The surface that this binder came to cover is a patchwork of short helices and loops, where methionine, valine, isoleucine and leucine side chains lie among lysines, aspartates and asparagines. It belongs to the MATH domain of the TNF receptor-associated factor family protein DDB_G0285149 from Dictyostelium discoideum.

The target sequence was: KYSNQWVIENWMQKVIDIPNDEVTSTKRVSCPMFYFNSRKYNVSCFPNGFTPANKDYISLYLHLHEASPNINIKFSFEIVNSDPTKSIKKEKNSYFQNDKGIGWEKFAECKTINTLGEGFVVGNKLTIKFEI

The starting design, a minibinder of 93 residues, was: GRIIELADGFTMRLAKTQGGKNALVLSSKDVMFAISSQGVLMASKKSPEENVKLFKRLMREIKESPELREEILELIKDDPELKEAFLEQLDAV

Predicted structure:
Amino acid sequence: KYSNQWVIENWMQKVIDIPNDEVTSTKRVSCPMFYFNSRKYNVSCFPNGFTPANKDYISLYLHLHEASPNINIKFSFEIVNSDPTKSIKKEKNSYFQNDKGIGWEKFAECKTINTLGEGFVVGNKLTIKFEI
Amino acid sequence: GRIIELADGFTMRLAKTQGGKNALVLSSKDVMFAISSQGVLMASKKSPEENVKLFKRLMREIKESPELREEILELIKDDPELKEAFLEQLDAV
Repeated sequence: KYSNQWVIENWMQKVIDIPNDEVTSTKRVSCPMFYFNSRKYNVSCFPNGFTPANKDYISLYLHLHEASPNINIKFSFEIVNSDPTKSIKKEKNSYFQNDKGIGWEKFAECKTINTLGEGFVVGNKLTIKFEI
Repeated sequence: GRIIELADGFTMRLAKTQGGKNALVLSSKDVMFAISSQGVLMASKKSPEENVKLFKRLMREIKESPELREEILELIKDDPELKEAFLEQLDAV
């Protein structure tokens, strides 16, 4: 079993296209690659959704970087709140047959996560815990 | 784009989210807030409590100035979602 956390820095800049900020306009944010059981993974986040239909949601995907892995993986993501009882955690078991990301197109509503003082975005950072 | 002057060295301007929705960005040299239908975001190293107090003070300034309110509403007149989000913040103070 593997677990880690990913702190996404400069979260506001990932969400808002601010004209005078040199760091703007990324539609995908990815954590560094990591190895578990000799397999290479990473996690991707779309702060404003993977597709236009999901623009009000945060999307999260697990990537297994193999062309034909053909395995079932049980994994979870948790968007951390400063109050642990408010953290949002989802878990699924999925069959990985290629290197496409699998996860949630609608993991959490943007409004729920992005509201000032609600405890998810702290210090302009969003923290995502994941387990495999 | 238009820039609206506020107290404490803040300015307000219209911007877009990465999802293409409009946002009102309130910024100073040390702090940035963004109001949108997707929430209120901030970029600041101050404590969460200090940021909430500062944001509420800015909203109260706008609420207590008919001229500022009208200027901001004109800026966002074509975006009902953002207008609703903005008015929600004014009603909270």

All structures here were predicted, and every binding outcome was inferred from them rather than measured. A script chose the substitutions, making each variant from the best binder so far, called the parent sequence. The starting design had no reliably predicted position on the target, so its contacts were unknown.

The first variant, A34L, enlarged a side chain in the binder's fourth strand, where alanine had no assignable partner. Taken alone, A34L was predicted to bind less tightly than the parent sequence and was dropped. It could not be placed on the target with confidence either, so crowding by the leucine was only a conjecture.

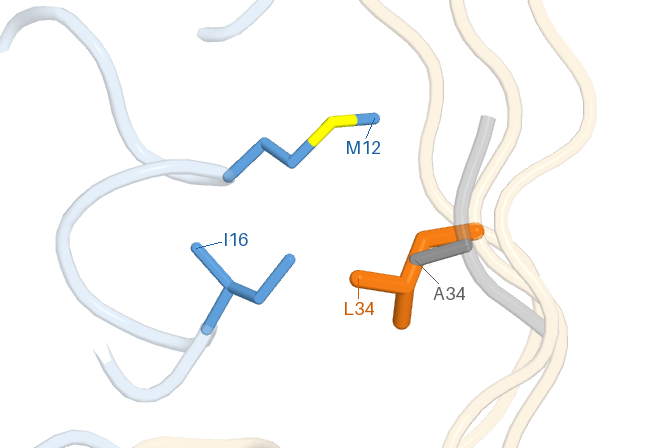
A34L is shown with the old side chain in gray, the new one in orange, and target residues M12 and I16 in blue. Dashes in these pictures mark polar contacts in a single prediction; the text counts only contacts that most of the models share.

A15Y/M32S/L41H changed the binder's second, fourth and fifth strands, at positions with no established contacts. Introduced together, these substitutions were a setback for predicted binding and were not kept. The complex remained ill defined. Exchanging two hydrophobic side chains for polar ones may have removed useful surface, but no single substitution could be blamed.

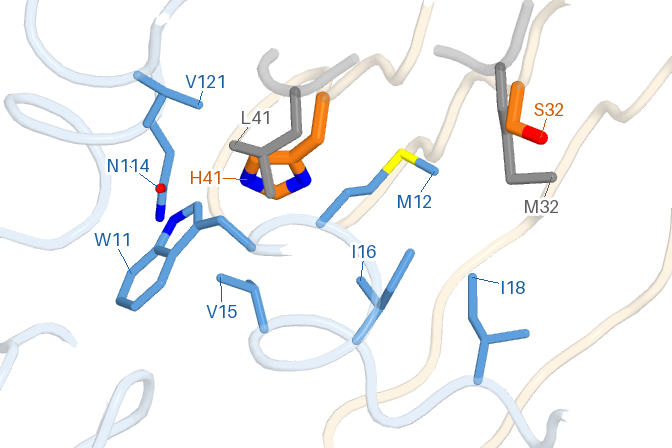
L41H and M32S are shown with target residues including M12, V15, I18 and V121.

A23F put an aromatic ring on the binder's third strand, replacing an alanine whose neighbors on the target were unknown. The computed consequence was weakened binding, and alanine stayed. No dependable binding geometry emerged to explain the loss.

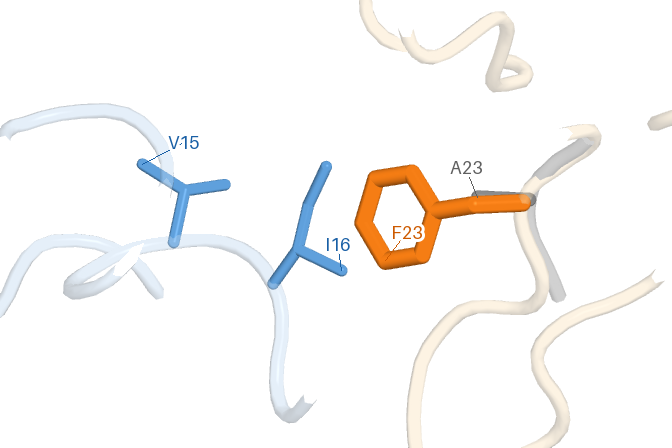
A23F is shown with target residues V15 and I16.

Q18S/K21Y/M32E shortened a loop side chain of the binder, exchanged a third-strand lysine for tyrosine and put an acid on the fourth strand. None of the old residues had a known partner. With these substitutions, predicted binding came out about equal to that of the parent sequence, which was retained. The placement was still uncertain, and the individual effects could have been small or could have cancelled.

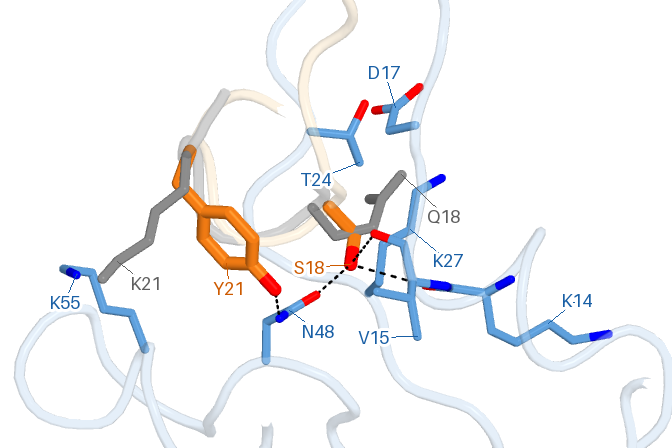
Q18S and K21Y are shown with target residues including K14, V15, D17 and K55.

K16Y replaced a lysine of undetermined contacts on the binder's second strand. In the model, it rendered the binder no more or less sticky toward the target, and it was not adopted. Without a trustworthy complex, the tie said little about which side chain suited the position.

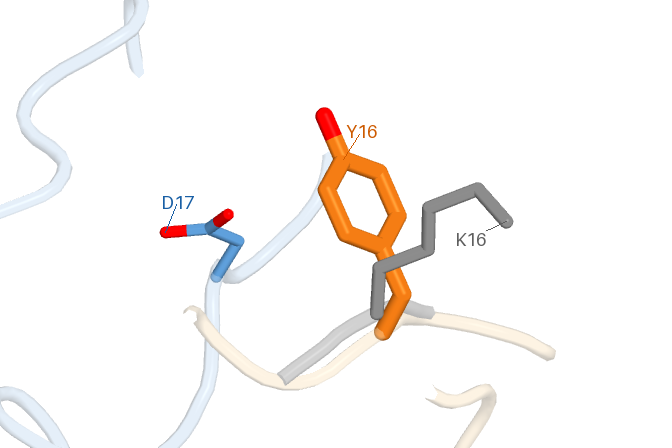
K16Y is shown with target residue D17.

R13L/F33Y/L41A removed a charge from the binder's second strand, added a hydroxyl to the fourth and trimmed a leucine on the fifth, all at sites of unknown contact. This variant was expected to bind less tightly than the parent sequence and was discarded. It too lacked a settled position. Like the earlier variant containing L41H, it had lost binder L41, although neither isolated that change.

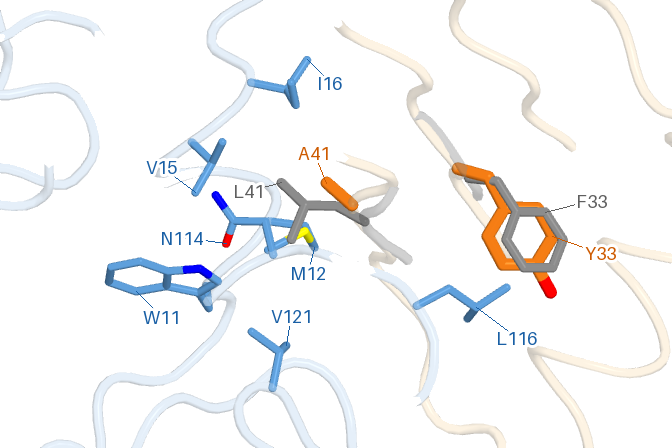
L41A and F33Y are shown with target residues including M12, V15, L116 and V121.

V40D placed a carboxylate on the binder's fifth strand, where the valine's partners were undefined. Introduced into this binder, it was a neutral change for predicted binding, and valine was kept. The variant could not be reliably placed, so perhaps there was little organized interface for the charge to disturb.

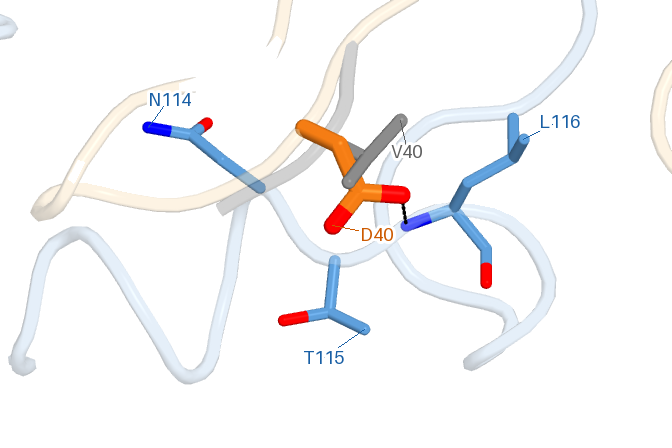
V40D is shown with target residues N114, T115 and L116.

S44L exchanged a small polar residue in a binder loop, again without assignable contacts, for a larger hydrophobic one. The modelled consequence was preserved binding, and the parent sequence stood. The geometry stayed unresolved, giving no evidence that leucine had found a partner.

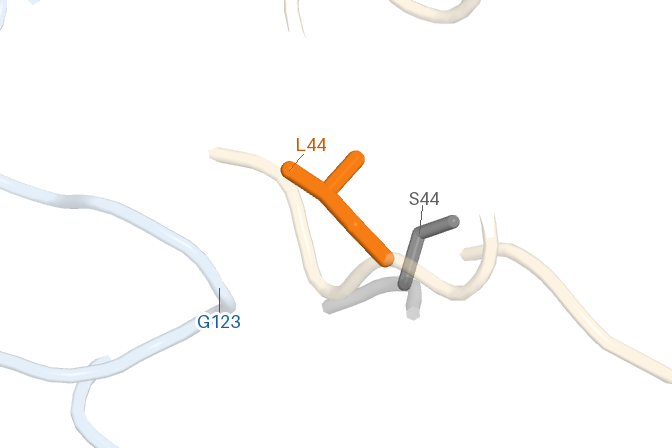
S44L is shown with target residue G123.

Q18T put a short, branched, hydroxyl-bearing side chain in a binder loop, in place of a glutamine with no known contacts. With Q18T, predicted binding came out stronger, and the variant became the parent sequence.

The binder now had a well-defined position. Its T18 lay against target V15, S25 and T26, hydrogen-bonded to target N48 and the backbone of K14, and paired its own backbone with that of V15. Threonine has fewer conformations than glutamine and holds its polar group near the main chain, which may have helped the loop settle on this partly polar site.

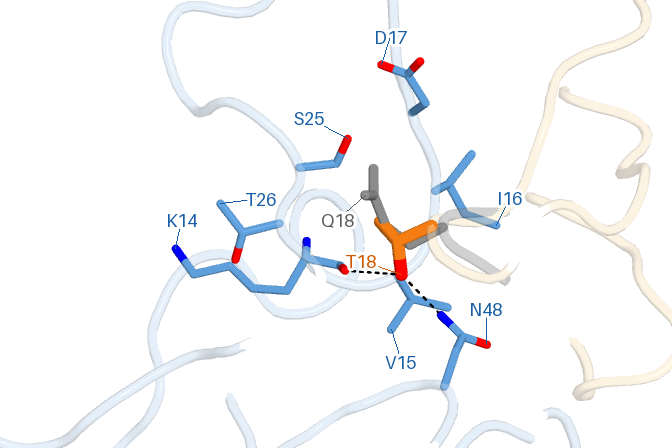
Q18T is shown with target residues including K14, V15, S25, T26 and N48.

L41V shortened the binder's fifth-strand leucine, which in the new parent sequence nestled among target M12, V15, N114 and V121. The substitution rendered the modelled binder less sticky and was rejected. The complex could no longer be predicted with confidence. Valine is also hydrophobic, but it is one carbon smaller and branches earlier, so it probably could not reach across this largely nonpolar cluster.

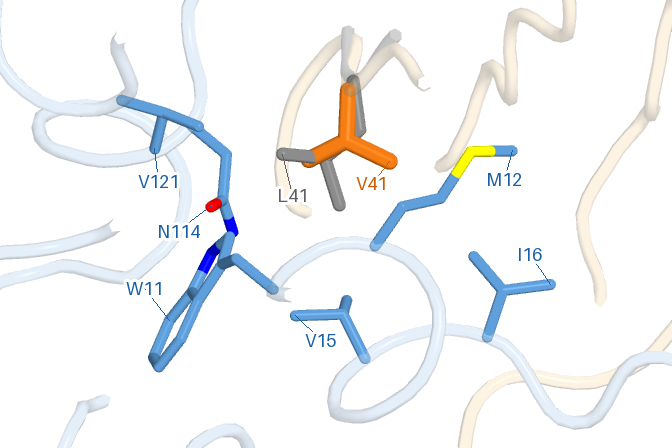
L41V is shown with target residues including M12, V15, N114 and V121.

A34Y introduced a large ring where the binder's alanine rested against target I16. Taken alone, it was predicted to bind far less tightly than the parent sequence, and alanine remained. The defined placement was again lost. Together with the earlier A34L result, this suggested that the fourth strand approached the target closely enough to leave room for little more than a methyl group.

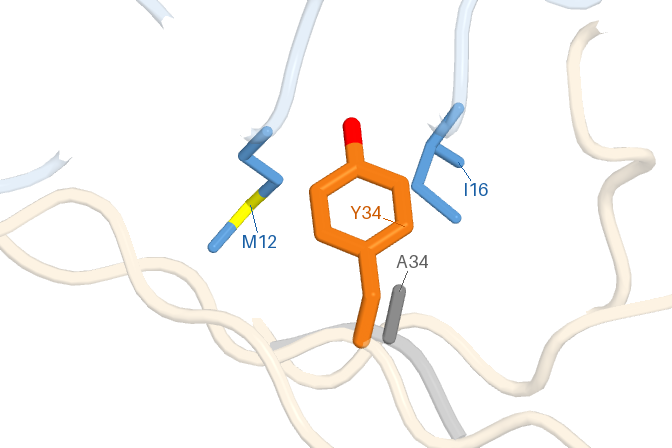
A34Y is shown with target residues M12 and I16.

T18Q/K21Y/N51E restored the loop glutamine and altered the binder's third strand and first helix. In the parent sequence, T18 made its hydrogen bonds to target K14, V15 and N48. Binder K21 lay against target K55 and formed a salt bridge with D56, while binder N51 only grazed target L116. Introduced together, the substitutions were an improvement for predicted binding, and all three were carried forward.

Binder Q18 kept the backbone pairing with target V15 and touched V15, D17 and S25, but lacked threonine's other hydrogen bonds. Binder Y21 leaned on target K55 and hydrogen-bonded to D56, and binder E51 made fuller contact with target L116. Tyrosine may have suited its site by engaging the aspartate without bringing a positive charge beside the lysine. However, K21Y had also appeared in a neutral combination, and the credit could not be divided among the three.

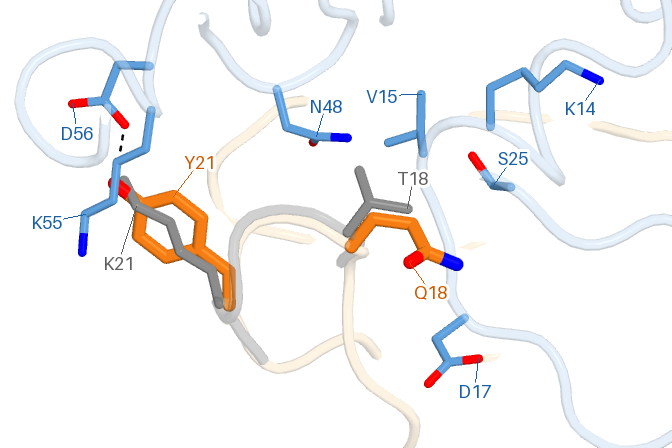
T18Q and K21Y are shown with target residues including V15, D17, S25, K55 and D56.

Q18L made the same binder loop position nonpolar, replacing the glutamine that lay against target V15, D17 and S25. The predicted consequence was strengthened binding, and this variant became the parent sequence. Leucine preserved those contacts and the backbone bond to target V15, and added packing against target K14. It probably made better use of the valine and the lysine's hydrocarbon stem, with no amide to strip of water. Threonine and leucine had thus each bettered glutamine, in different backgrounds and apparently by different means.

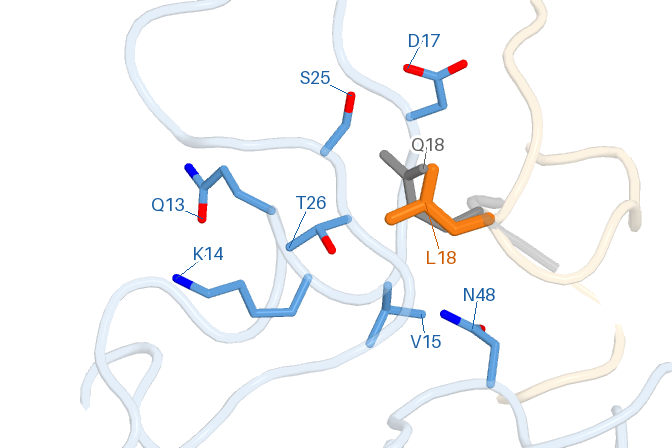
Q18L is shown with target residues including K14, V15, D17 and S25.

L41V was then made in this background, where binder L41 still contacted target M12, V15, N114 and V121. With L41V, computed binding came out far weaker than for the parent sequence, and leucine was retained. Valine touched only target M12 and I16, while binder T17 and L18 also picked up contacts with I16. These additions evidently did not compensate. The likely value of leucine was its reach, which joined two segments of the target that lie far apart in sequence.

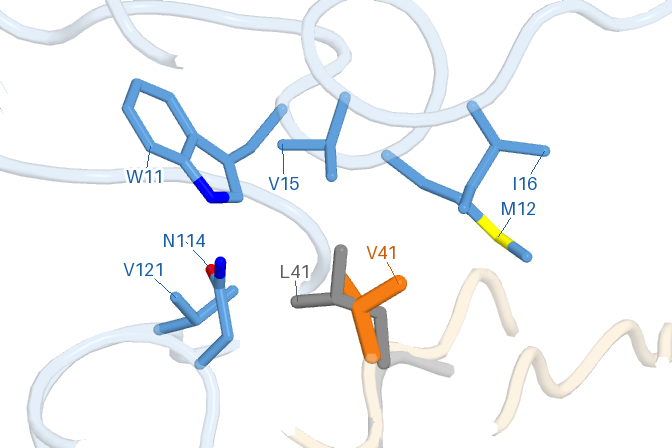
L41V is shown with target residues W11, M12, V15, I16, N114 and V121.

E61R reversed a charge on the binder's first helix, where glutamate had no persistent contact with the target. It left the binder about as sticky as before in the prediction and was not taken up. Arginine found no lasting partner either, which probably explained the indifference. Elsewhere, binder Q38 gained a backbone hydrogen bond to target N114, and binder M42 lost its contact with target L116.

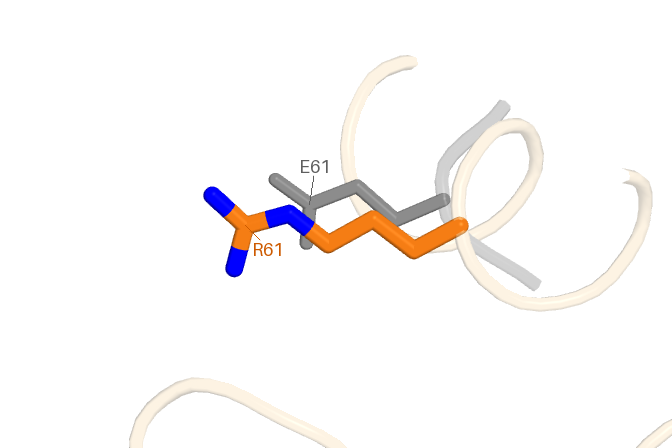
E61R is shown with no target residue near enough to be drawn.

Q38V replaced a binder loop glutamine that hydrogen-bonded to target D56 and rested on C110. On its own, Q38V was predicted to bind far less tightly than the parent sequence and was set aside.

Valine still touched target C110 and made a backbone hydrogen bond to N114, but it could not bond to D56. Other contacts shifted as well. Binder K16 lost its backbone pairing with target D17, and binder L18 exchanged its packing on target V15 and S25 for T26. Binder T17 met target I16, and binder Y21 bonded to the backbone of target K55. The glutamine's long polar side chain may therefore have helped to keep the wider interface aligned.

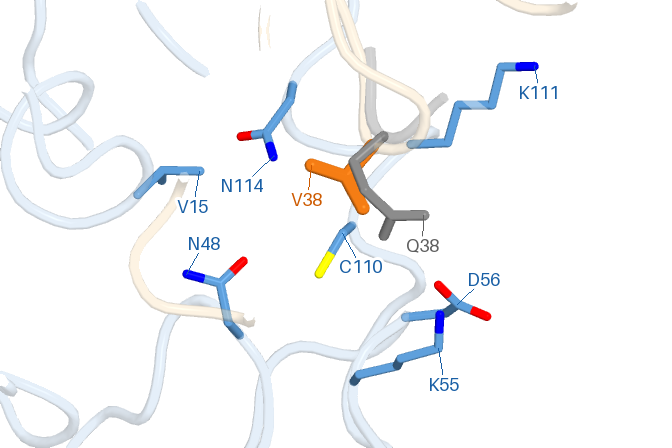
Q38V is shown with target residues including D56, C110 and N114.

V40S altered a fifth-strand binder residue that formed main-chain hydrogen bonds with target N114 and L116 and also packed against L116. Introduced into this binder, it was a setback for predicted binding, and valine stayed. Serine kept the backbone bonds but not the packing. Binder M42 also parted from target L116, and binder E88 lost its salt bridge to target K111, although binder Q38 gained packing on target D56. The loss of nonpolar cover over L116 was a plausible cause. The earlier tolerance of V40D had come in a binder with no defined position, which may have had no such packing to lose.

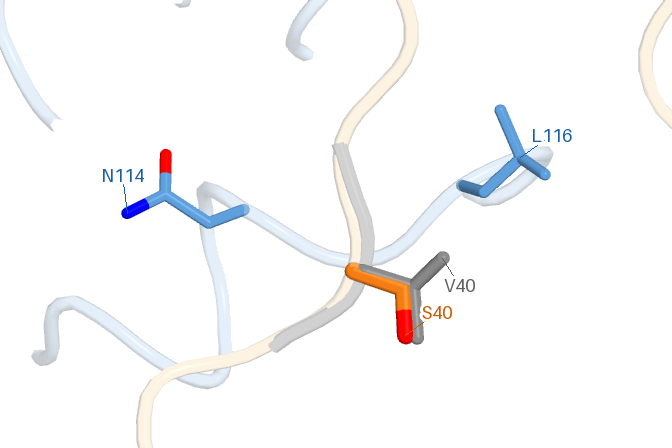
V40S is shown with target residues N114 and L116.

The best design overall was the starting sequence with Q18L/K21Y/N51E: GRIIELADGFTMRLAKTLGGYNALVLSSKDVMFAISSQGVLMASKKSPEEEVKLFKRLMREIKESPELREEILELIKDDPELKEAFLEQLDAV

It was predicted to bind far better than the starting design, and its interface was modelled with confidence.

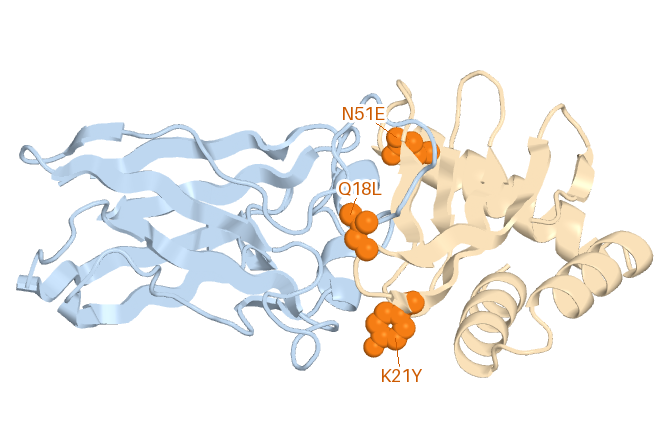
The whole final complex is shown with the target in pale blue, the binder in pale orange, and the side chains that differ from the start as orange spheres.

The predictions favored a binder that laid closely fitted hydrophobic side chains across the target's helices and loops. Binder position 41 called for leucine, long enough to span target M12, V15, N114 and V121, whereas position 34 called for a residue as small as alanine against target I16. Nonpolar V40 of the binder covered target L116, with help from binder M42, V52 and F55. Binder M32 and A43 added contacts around target M12, though neither was tested alone. Backbone hydrogen bonds secured both regions, from binder K16 and L18 to target D17 and V15, and from binder V40 to target N114 and L116.

Around this core, the models preferred leucine to glutamine at binder position 18, but glutamine to valine at position 38, where it could hydrogen-bond to target D56. Binder Y21, which bonded to the same aspartate, and E51 were supported only as part of a combination. The changes to avoid, by these predictions, were added bulk at binder position 34 and possibly 23, a shorter side chain at 41, a small polar one at 40, and loss of the hydrogen-bonding side chain at 38.